Designing an antibody against a lactococcal methyltransferase

The target is 3-demethylubiquinone-9 3-methyltransferase from Lactococcus, possibly a single domain of it.

Target sequence: MSILLDLNSEDKEAMAEAQEFWNHLSDSGKVTINMPFEEQFWGGAMGDFTDKYGVRWMLHAQPYSKLGEM

The binder is an antibody Fv, with residues numbered sequentially along each chain.

Starting design: VH: EVQLQQSGAELVKPGASVKLSCTASGFTSTSGSVHWVKQRPEQGLEWIGRISLSSGDTKYDPKFQGKATITADTSSNSAYLQLSSLTSEDTAVYYCSRPNKETGREYWGQGTLVTVSA VL: DIQMTQSPSSLSASLGGKVTITCKASQDIMGFLAWYQHKPGKGPRLLIHYGSRLQPGIPSRFSGSGSGRDYSFSISNLEPEDIATYYCLQYWNGMTFGGGTKLEIK

Predicted starting complex, target first:
């Protein structure tokens, strides 16, 4: 089972909240970090972890203005 | 200028090891991952693995587990791919790639040709 | 691990035409599928990520679609600069390239 959290990397408040959420979980020692929440090849960011129940969580970010840029 | 510069071509014997380098310039962040990709003639691209620069964690395609070792040295802005127990199947061009946080773009090195010859 | 089956392995098409390339994953990859263009002597160029999201500067004649295990990539109004090898890449768990599709203009 996997959970995807998607957010706009251009929304600085949302990114700060997501980073705080990530840091809190990472510092707890109760999850397995599979990939740190860091910049990725598409120009956004992504990280993922597995919780103690075996559920995989993906935190995915991309610049929303570039989705509508045309 | 943002670029990834790879080490020069290698001619090596079967059974030996080789260590390839990928040096970044124009990258101010110490985050993101460096990826390594293999391209055999007429065989296409294969992802070998990556190293997270912030955590040091590695992940490999199962095909390359035991064959490839990826490391990084932040003091020299470099990542490395070591290939062990070389065979003719390891003859290929090897690319590194890395995202740049400041530009939002992915950069690729120029490729390093490794030739394994008896 | 996740296998990617890309079809066809080669294509021949006319200028101004349209081609379609497909990739099938061995398991659900949740839309985490990118398309790359690779020309000799250059590094791969990212065209599309997350199945359908066009990268900045990529012409809209390139498109991607799909979900789950099944993904498609199309180039319409083919131009000479589109001669290249194209790869899908899954990035849901590790990364896996498809086998590639060599596009020629006849």
């Amino acid at each position: 089972m996997s959970i995807l959290l998607d957010l706009n990397s251009e929304d600085k408040e949302a990114m700060a909240e997501a980073q705080e959420f990530w840091n809190h979980l990472s510092d707890s020692g109760k999850v397995t970090i599979n990939m740190p929440f860091e910049e990725q090849f598409w120009g956004g960011a992504m990280g993922d972890f597995t919780d103690k129940y075996g559920v995989r969580w993906m935190l995915h970010a991309q610049p929303y203005s570039k989705l509508g840029e045309m | 200028e943002v670029q990834l510069q790879q080490s020069g071509a290698e001619l090596v014997k079967p059974g030996a090891s080789v260590k390839l380098s990928c040096t970044a310039s124009g990258f101010t962040s110490t985050s993101g991952s460096v990826h390594w990709v293999k391209q055999r003639p007429e065989q296409g691209l294969e992802w070998i693995g990556r190293i997270s620069l912030s955590s040091g964690d590695t992940k490999y395609d199962p095909k390359f587990q035991g064959k490839a070792t990826i490391t990084a040295d932040t003091s020299s802005n470099s990542a490395y791919l070591q290939l062990s127990s070389l065979t003719s199947e390891d003859t290929a061009v090897y690319y590194c790639s890395r995202p740049n946080k400041e530009t939002g773009r992915e950069y690729w090195g120029q490729g390093t040709l490794v030739t394994v010859s008896a | 691990d996740i296998q990617m089956t890309q079809s066809p392995s080669s294509l021949s098409a006319s200028l101004g035409g349209k081609v379609t390339i497909t990739c099938k994953a061995s398991q659900d990859i949740m839309g985490f599928l990118a398309w790359y263009q690779h020309k000799p002597g250059k590094g791969p160029r990212l065209l599309i990520h997350y199945g359908s999201r066009l990268q900045p500067g990529i012409p809209s004649r390139f498109s991607g679609s799909g979900s789950g295990r099944d993904y498609s990539f199309s180039i319409s109004n083919l131009e000479p600069e589109d001669i290249a090898t194209y790869y899908c890449l899954q990035y849901w768990n590790g990364m896996t390239f498809g086998g590639g599709t060599k596009l020629e203009i006849k």

The site spans several target strands and the loops beside them. At the start, the heavy chain hydrogen-bonds to the target's acidic E38 and E39, both chains meet its aromatic F41, and the light chain covers its W42 and a strand surface bearing L4, M46, M58 and H60.

Nothing here is measured in a lab: the structures are predicted, and each effect is judged by a computed interface score. Every candidate is made from the best design so far, the incumbent, and its substitutions are kept only if it scores better.

1. With heavy S31R + light L33V, predicted affinity is lower. Heavy S31 hydrogen-bonds to target E39; arginine only rests against it, bonding instead to target Q19 and the F37 backbone. Other heavy-chain bonds form, but heavy G32 and S54 lose theirs to target E38. Light 33 makes no steady contact either way, so the rearranged bonds are the likelier cause, though neither substitution is tested alone.

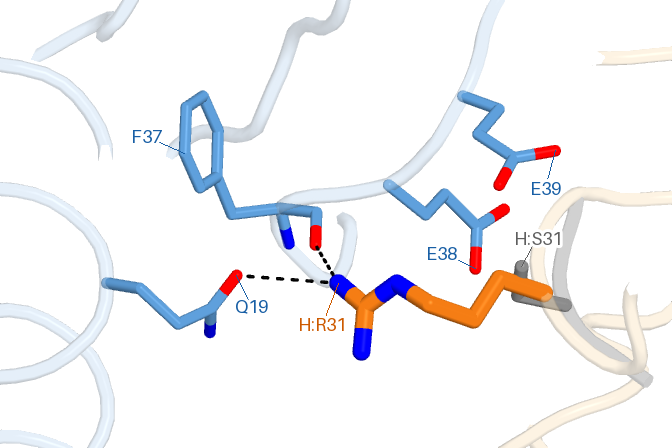
Heavy S31R near target Q19, F37, E38 and E39, with the old side chain gray, the new one orange and target residues blue. Throughout, dashed lines are the polar contacts of just the one model drawn; a bond that most other predictions lack is treated as absent in the text.

2. Light F32Q + light A34W is far inferior by the score, and the model cannot place the binder reliably. Light F32 had covered target L4, M46, M58 and H60, while light A34 lay against target F41. Putting a polar amide on a largely hydrophobic patch could be responsible, as could crowding by tryptophan.

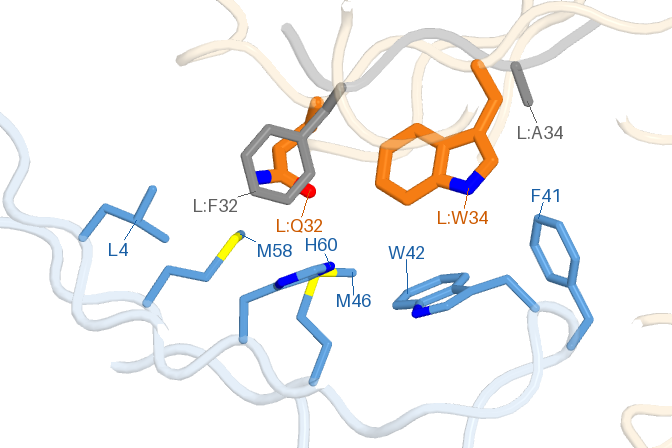
Light F32Q + light A34W with target L4, F41, W42, M46, M58 and H60.

3. Heavy E106L makes the modelled interface deteriorate sharply. The glutamate, in CDR-H3, lies against target F41. Leucine might seem a natural partner for that ring, but no dependable complex emerges, leaving no new contacts to explain the loss.

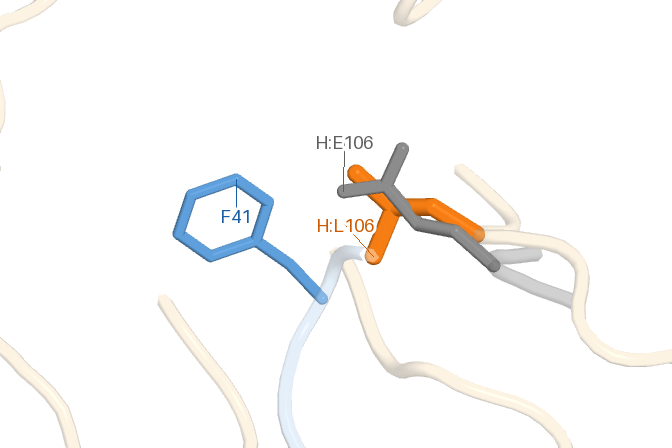
Heavy E106L beside target F41.

4. Predicted affinity is lower with heavy E106G. Glycine hardly reaches target F41, and light A34, L46 and Y91 lose the ring too, although heavy H35 picks it up. The glutamate may help organize the pocket that the two chains form around it.

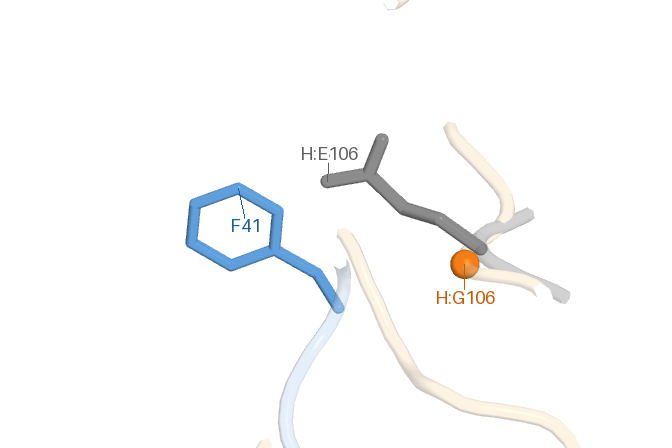
Position of heavy E106G relative to target F41.

5. With heavy P99F, the modelled interface improves, and this candidate becomes the incumbent. The CDR-H3 proline touches target E39 and Q40; phenylalanine reaches F41, W42 and G43. Light L89 also meets target F41 as heavy E106 leaves it, and light Y50 gains target H60. The larger ring plausibly fills space beside the target's aromatic loop.

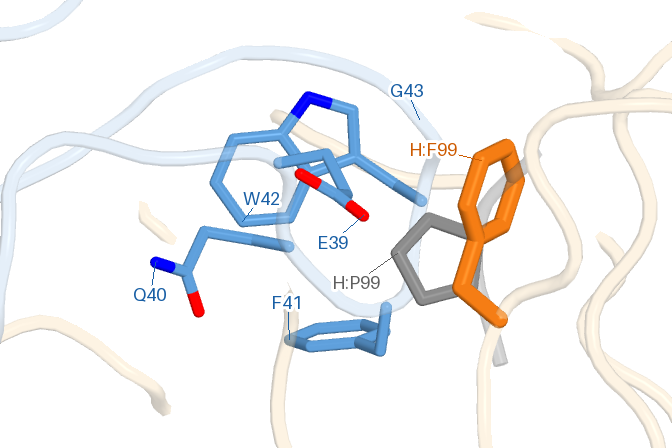
Heavy P99F along target E39, Q40, F41, W42 and G43.

6. Heavy S55I leaves the score essentially level and is not kept. In CDR-H2, isoleucine settles against target P36, which serine only grazes. An added hydrophobic contact evidently need not bring a gain.

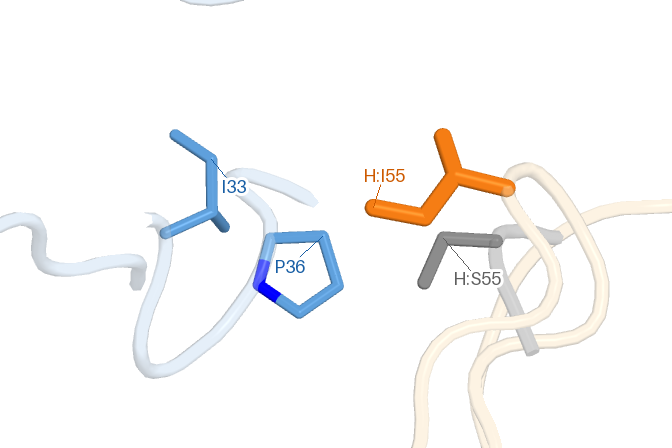
Heavy S55I near target I33 and P36.

7. For light L89Y + light Y91I, predicted affinity is much lower, and the binder's placement becomes uncertain. Both original CDR-L3 residues contact target F41, and light Y91 also meets target W42 and M46. Enlarging one while stripping the ring from the other may distort the pocket, but their effects cannot be separated.

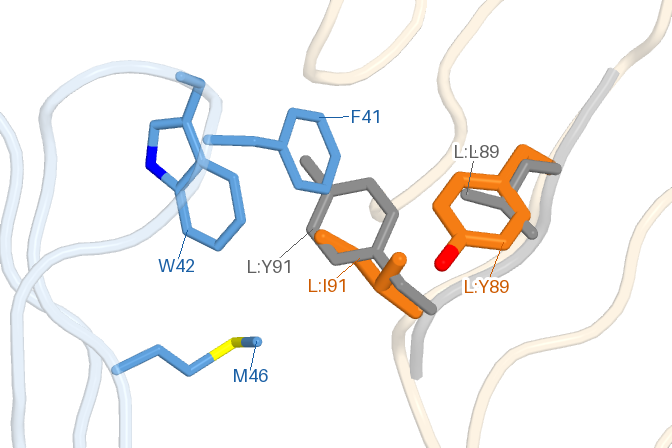
Light L89Y + light Y91I with target F41, W42 and M46.

8. Light F32L + light W92F is superior by the score, and both substitutions are carried forward. Light L32 keeps target L4 and H60, giving up M46 and M58 in this model. Light F92 keeps target S2, M58 and the backbone hydrogen bond to R56, but leaves L4, which light Y50 now reaches. Smaller hydrophobic side chains may let the light chain seat better on the strands, though the credit belongs to the pair.

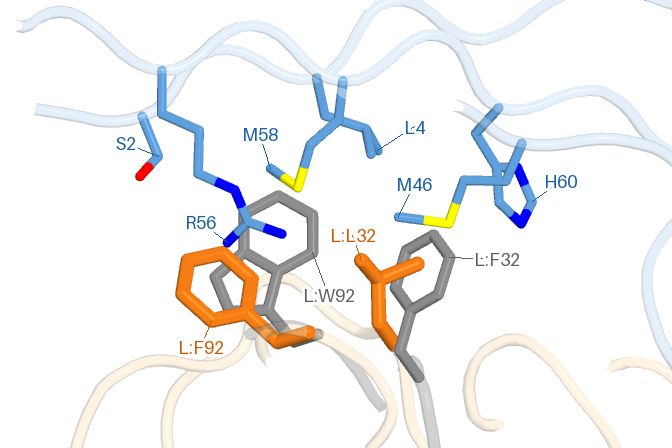
Light F32L + light W92F against target S2, L4, M46, R56, M58 and H60.

9. The modelled interface deteriorates with heavy S54P. The CDR-H2 serine hydrogen-bonds to target E38, whereas proline, having no donor, merely leans on it. Heavy G32 also loses its bond to that glutamate, and heavy S29 its bond to target E39, suggesting that these polar contacts depend on one another.

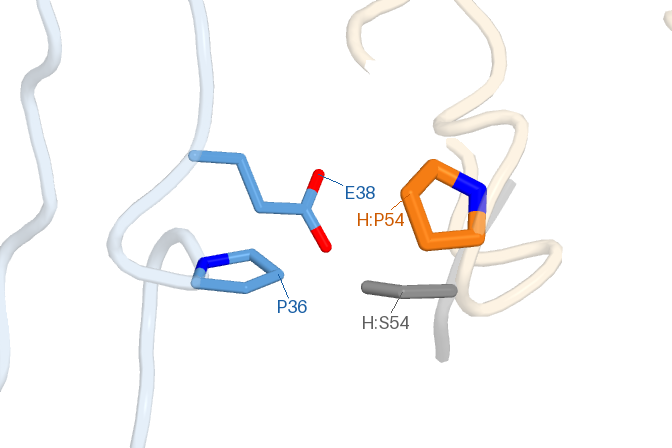
Heavy S54P beside target P36 and E38.

10. Light R53K gives higher predicted affinity and becomes the incumbent. The CDR-L2 arginine hydrogen-bonds to target Q62 and lies against L67; lysine bonds to the target's P63 backbone instead. Light H49 also loses its bond to target Q62. The slimmer side chain may suit this loop, but the contacts alone do not account for the gain.

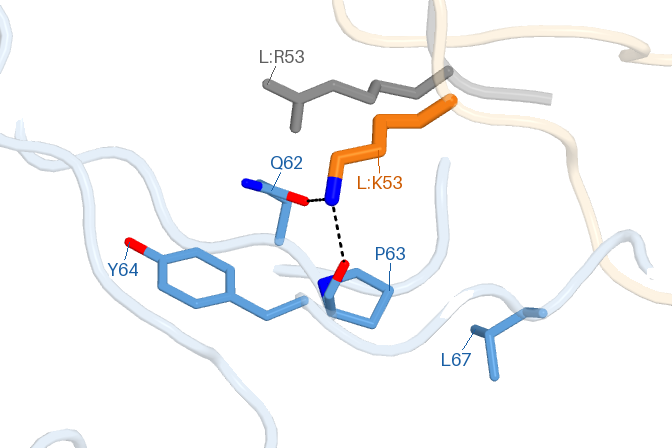
Light R53K near target Q62, P63, Y64 and L67.

11. Light L54Y is inferior by the score. Both side chains rest on target G68. Elsewhere, heavy K101 gains a salt bridge to target E39, while heavy S31 loses contact with target E38 and light Q55 loses its bond to the target's W42 backbone. The cost may be indirect, with the bulky ring displacing its neighbor.

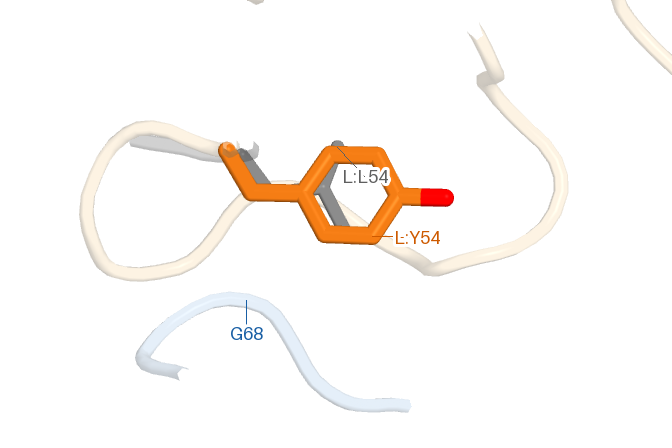
Light L54Y next to target G68.

12. With light Q55K, predicted affinity is about unchanged, so glutamine stays. Lysine preserves the hydrogen bond to the target's W42 backbone but not the packing against that residue, and light K53 gains a bond to the target's Y64 backbone. Either donor appears to serve.

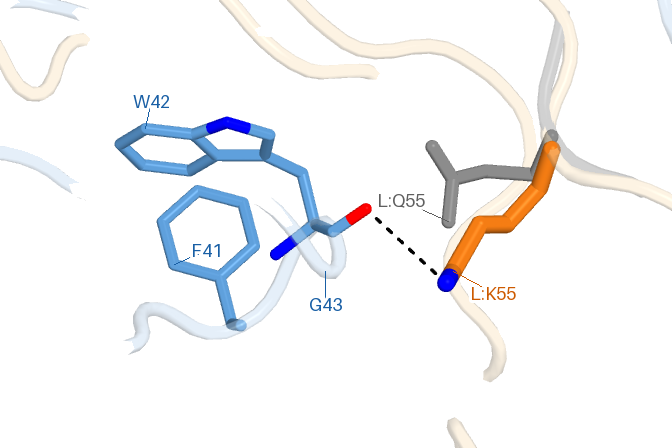
Light Q55K by target F41, W42 and G43.

13. Light L54H scores about even with the incumbent, which stands. Histidine only brushes target G68, where leucine rests, and light P56 loses target L67. These contacts seem to matter little, consistent with tyrosine's cost arising elsewhere.

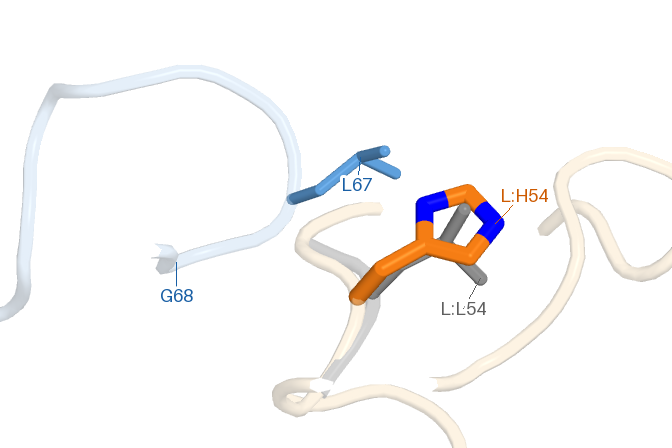
Light L54H near target L67 and G68.

14. Heavy S54F lowers predicted affinity. Phenylalanine cannot replace serine's hydrogen bond to target E38 and scarcely meets that residue. As with proline, heavy S29 and G32 lose their bonds too. Two very different replacements thus point to the value of a small donor here.

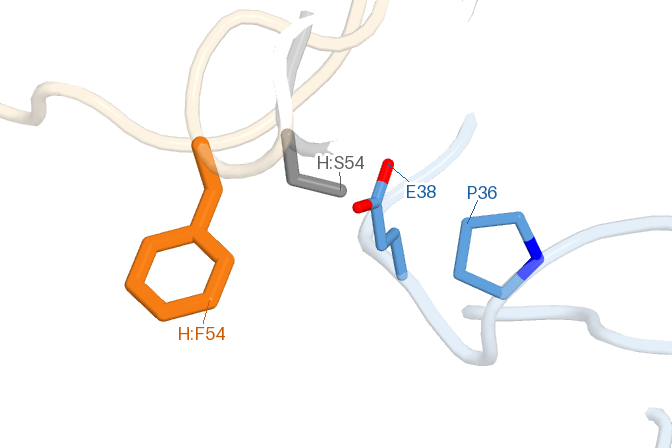
Heavy S54F with target P36 and E38.

15. With light L32P, the modelled interface deteriorates greatly. Leucine, which in the incumbent covers target L4, M46 and H60, gives way to a proline lying on target M35. The whole binder shifts, and heavy S29 and S31 lose their bonds to target E39. Proline may be too short for the patch, or may reshape CDR-L1.

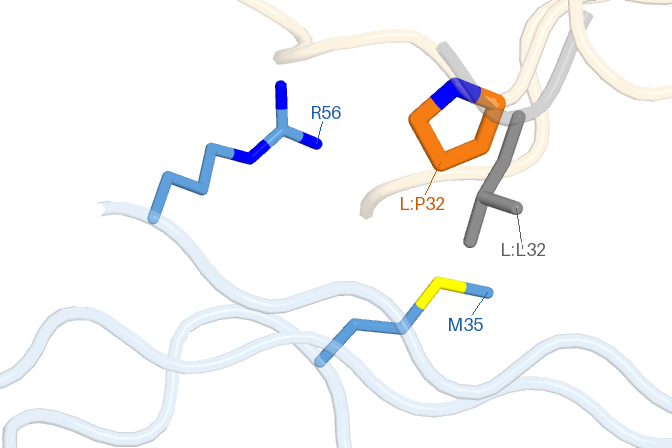
Light L32P with target M35 and R56, the old binder laid onto the new pose.

16. Heavy E106W is far inferior by the score. Glutamate lies against target F41 in this incumbent, and tryptophan does too. However, heavy S29 and G32 lose their bonds to target E39 and E38, with heavy S33 gaining one to the latter. Since leucine and glycine also score worse, glutamate's charge or shape probably matters beyond simply touching the ring.

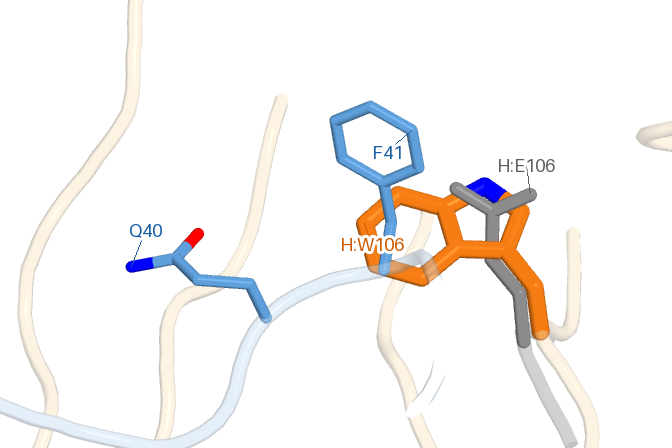
Heavy E106W beside target Q40 and F41.

17. Predicted affinity is much lower with light L32Y. The binder shifts again: tyrosine keeps target M46 but trades L4 and H60 for M35 and D48, hydrogen-bonding to the aspartate. Heavy S29 and S31 lose their bonds to target E39. Phenylalanine sat on the original patch, so the hydroxyl may be more to blame than the ring.

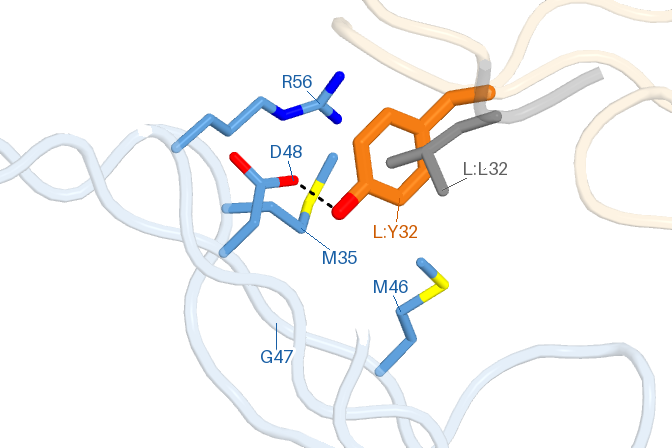
Light L32Y with target M35, M46, G47, D48 and R56, the old binder laid onto the new pose.

18. Light Y91F makes the modelled interface deteriorate severely, leaving no trustworthy placement. The tyrosine lies against target F41 and W42, and only its hydroxyl is removed. That group may support the binder's own structure, but the target contacts do not explain so large an effect.

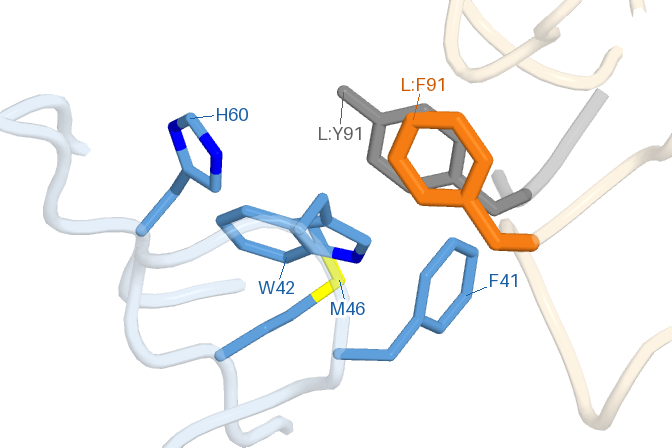
Light Y91F among target F41, W42, M46 and H60.

The best design is candidate 10, carrying heavy P99F + light F32L + light R53K + light W92F. It is far superior to the start by the score, and its interface is predicted with confidence.

Final design: VH: EVQLQQSGAELVKPGASVKLSCTASGFTSTSGSVHWVKQRPEQGLEWIGRISLSSGDTKYDPKFQGKATITADTSSNSAYLQLSSLTSEDTAVYYCSRFNKETGREYWGQGTLVTVSA VL: DIQMTQSPSSLSASLGGKVTITCKASQDIMGLLAWYQHKPGKGPRLLIHYGSKLQPGIPSRFSGSGSGRDYSFSISNLEPEDIATYYCLQYFNGMTFGGGTKLEIK

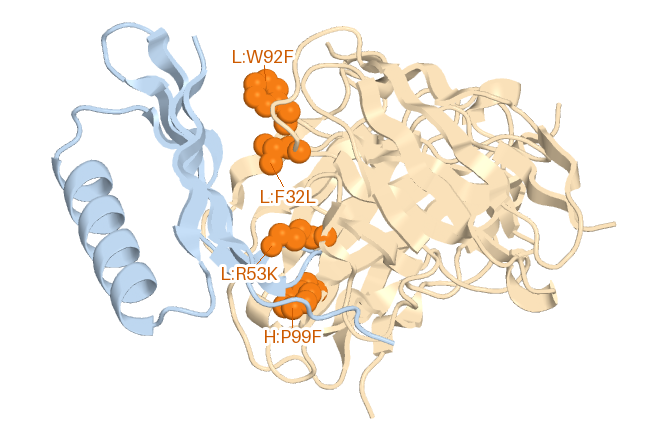
The whole final complex, with the target pale blue, the binder pale orange and side chains that differ from the start as orange spheres.

The predictions favor a close-fitting pocket around target F41 and W42, with phenylalanine at heavy 99, glutamate at heavy 106 and tyrosine at light 91, alongside light A34 and L46. For target E38 and E39, they favor small hydrogen-bond donors, notably heavy S54 among its neighbors S29, S31 and S52. On the target strands, they prefer moderately sized hydrophobic side chains, light L32 together with light F92. Along the target backbone, they favor lysine at light 53 and accept glutamine or lysine at light 55.

They weigh against replacing heavy E106 or light Y91, removing the donor at heavy 54, and placing proline or tyrosine at light 32 or tyrosine at light 54. The paired changes heavy S31R + light L33V and light F32Q + light A34W are also disfavored, though the responsible member of each is unknown.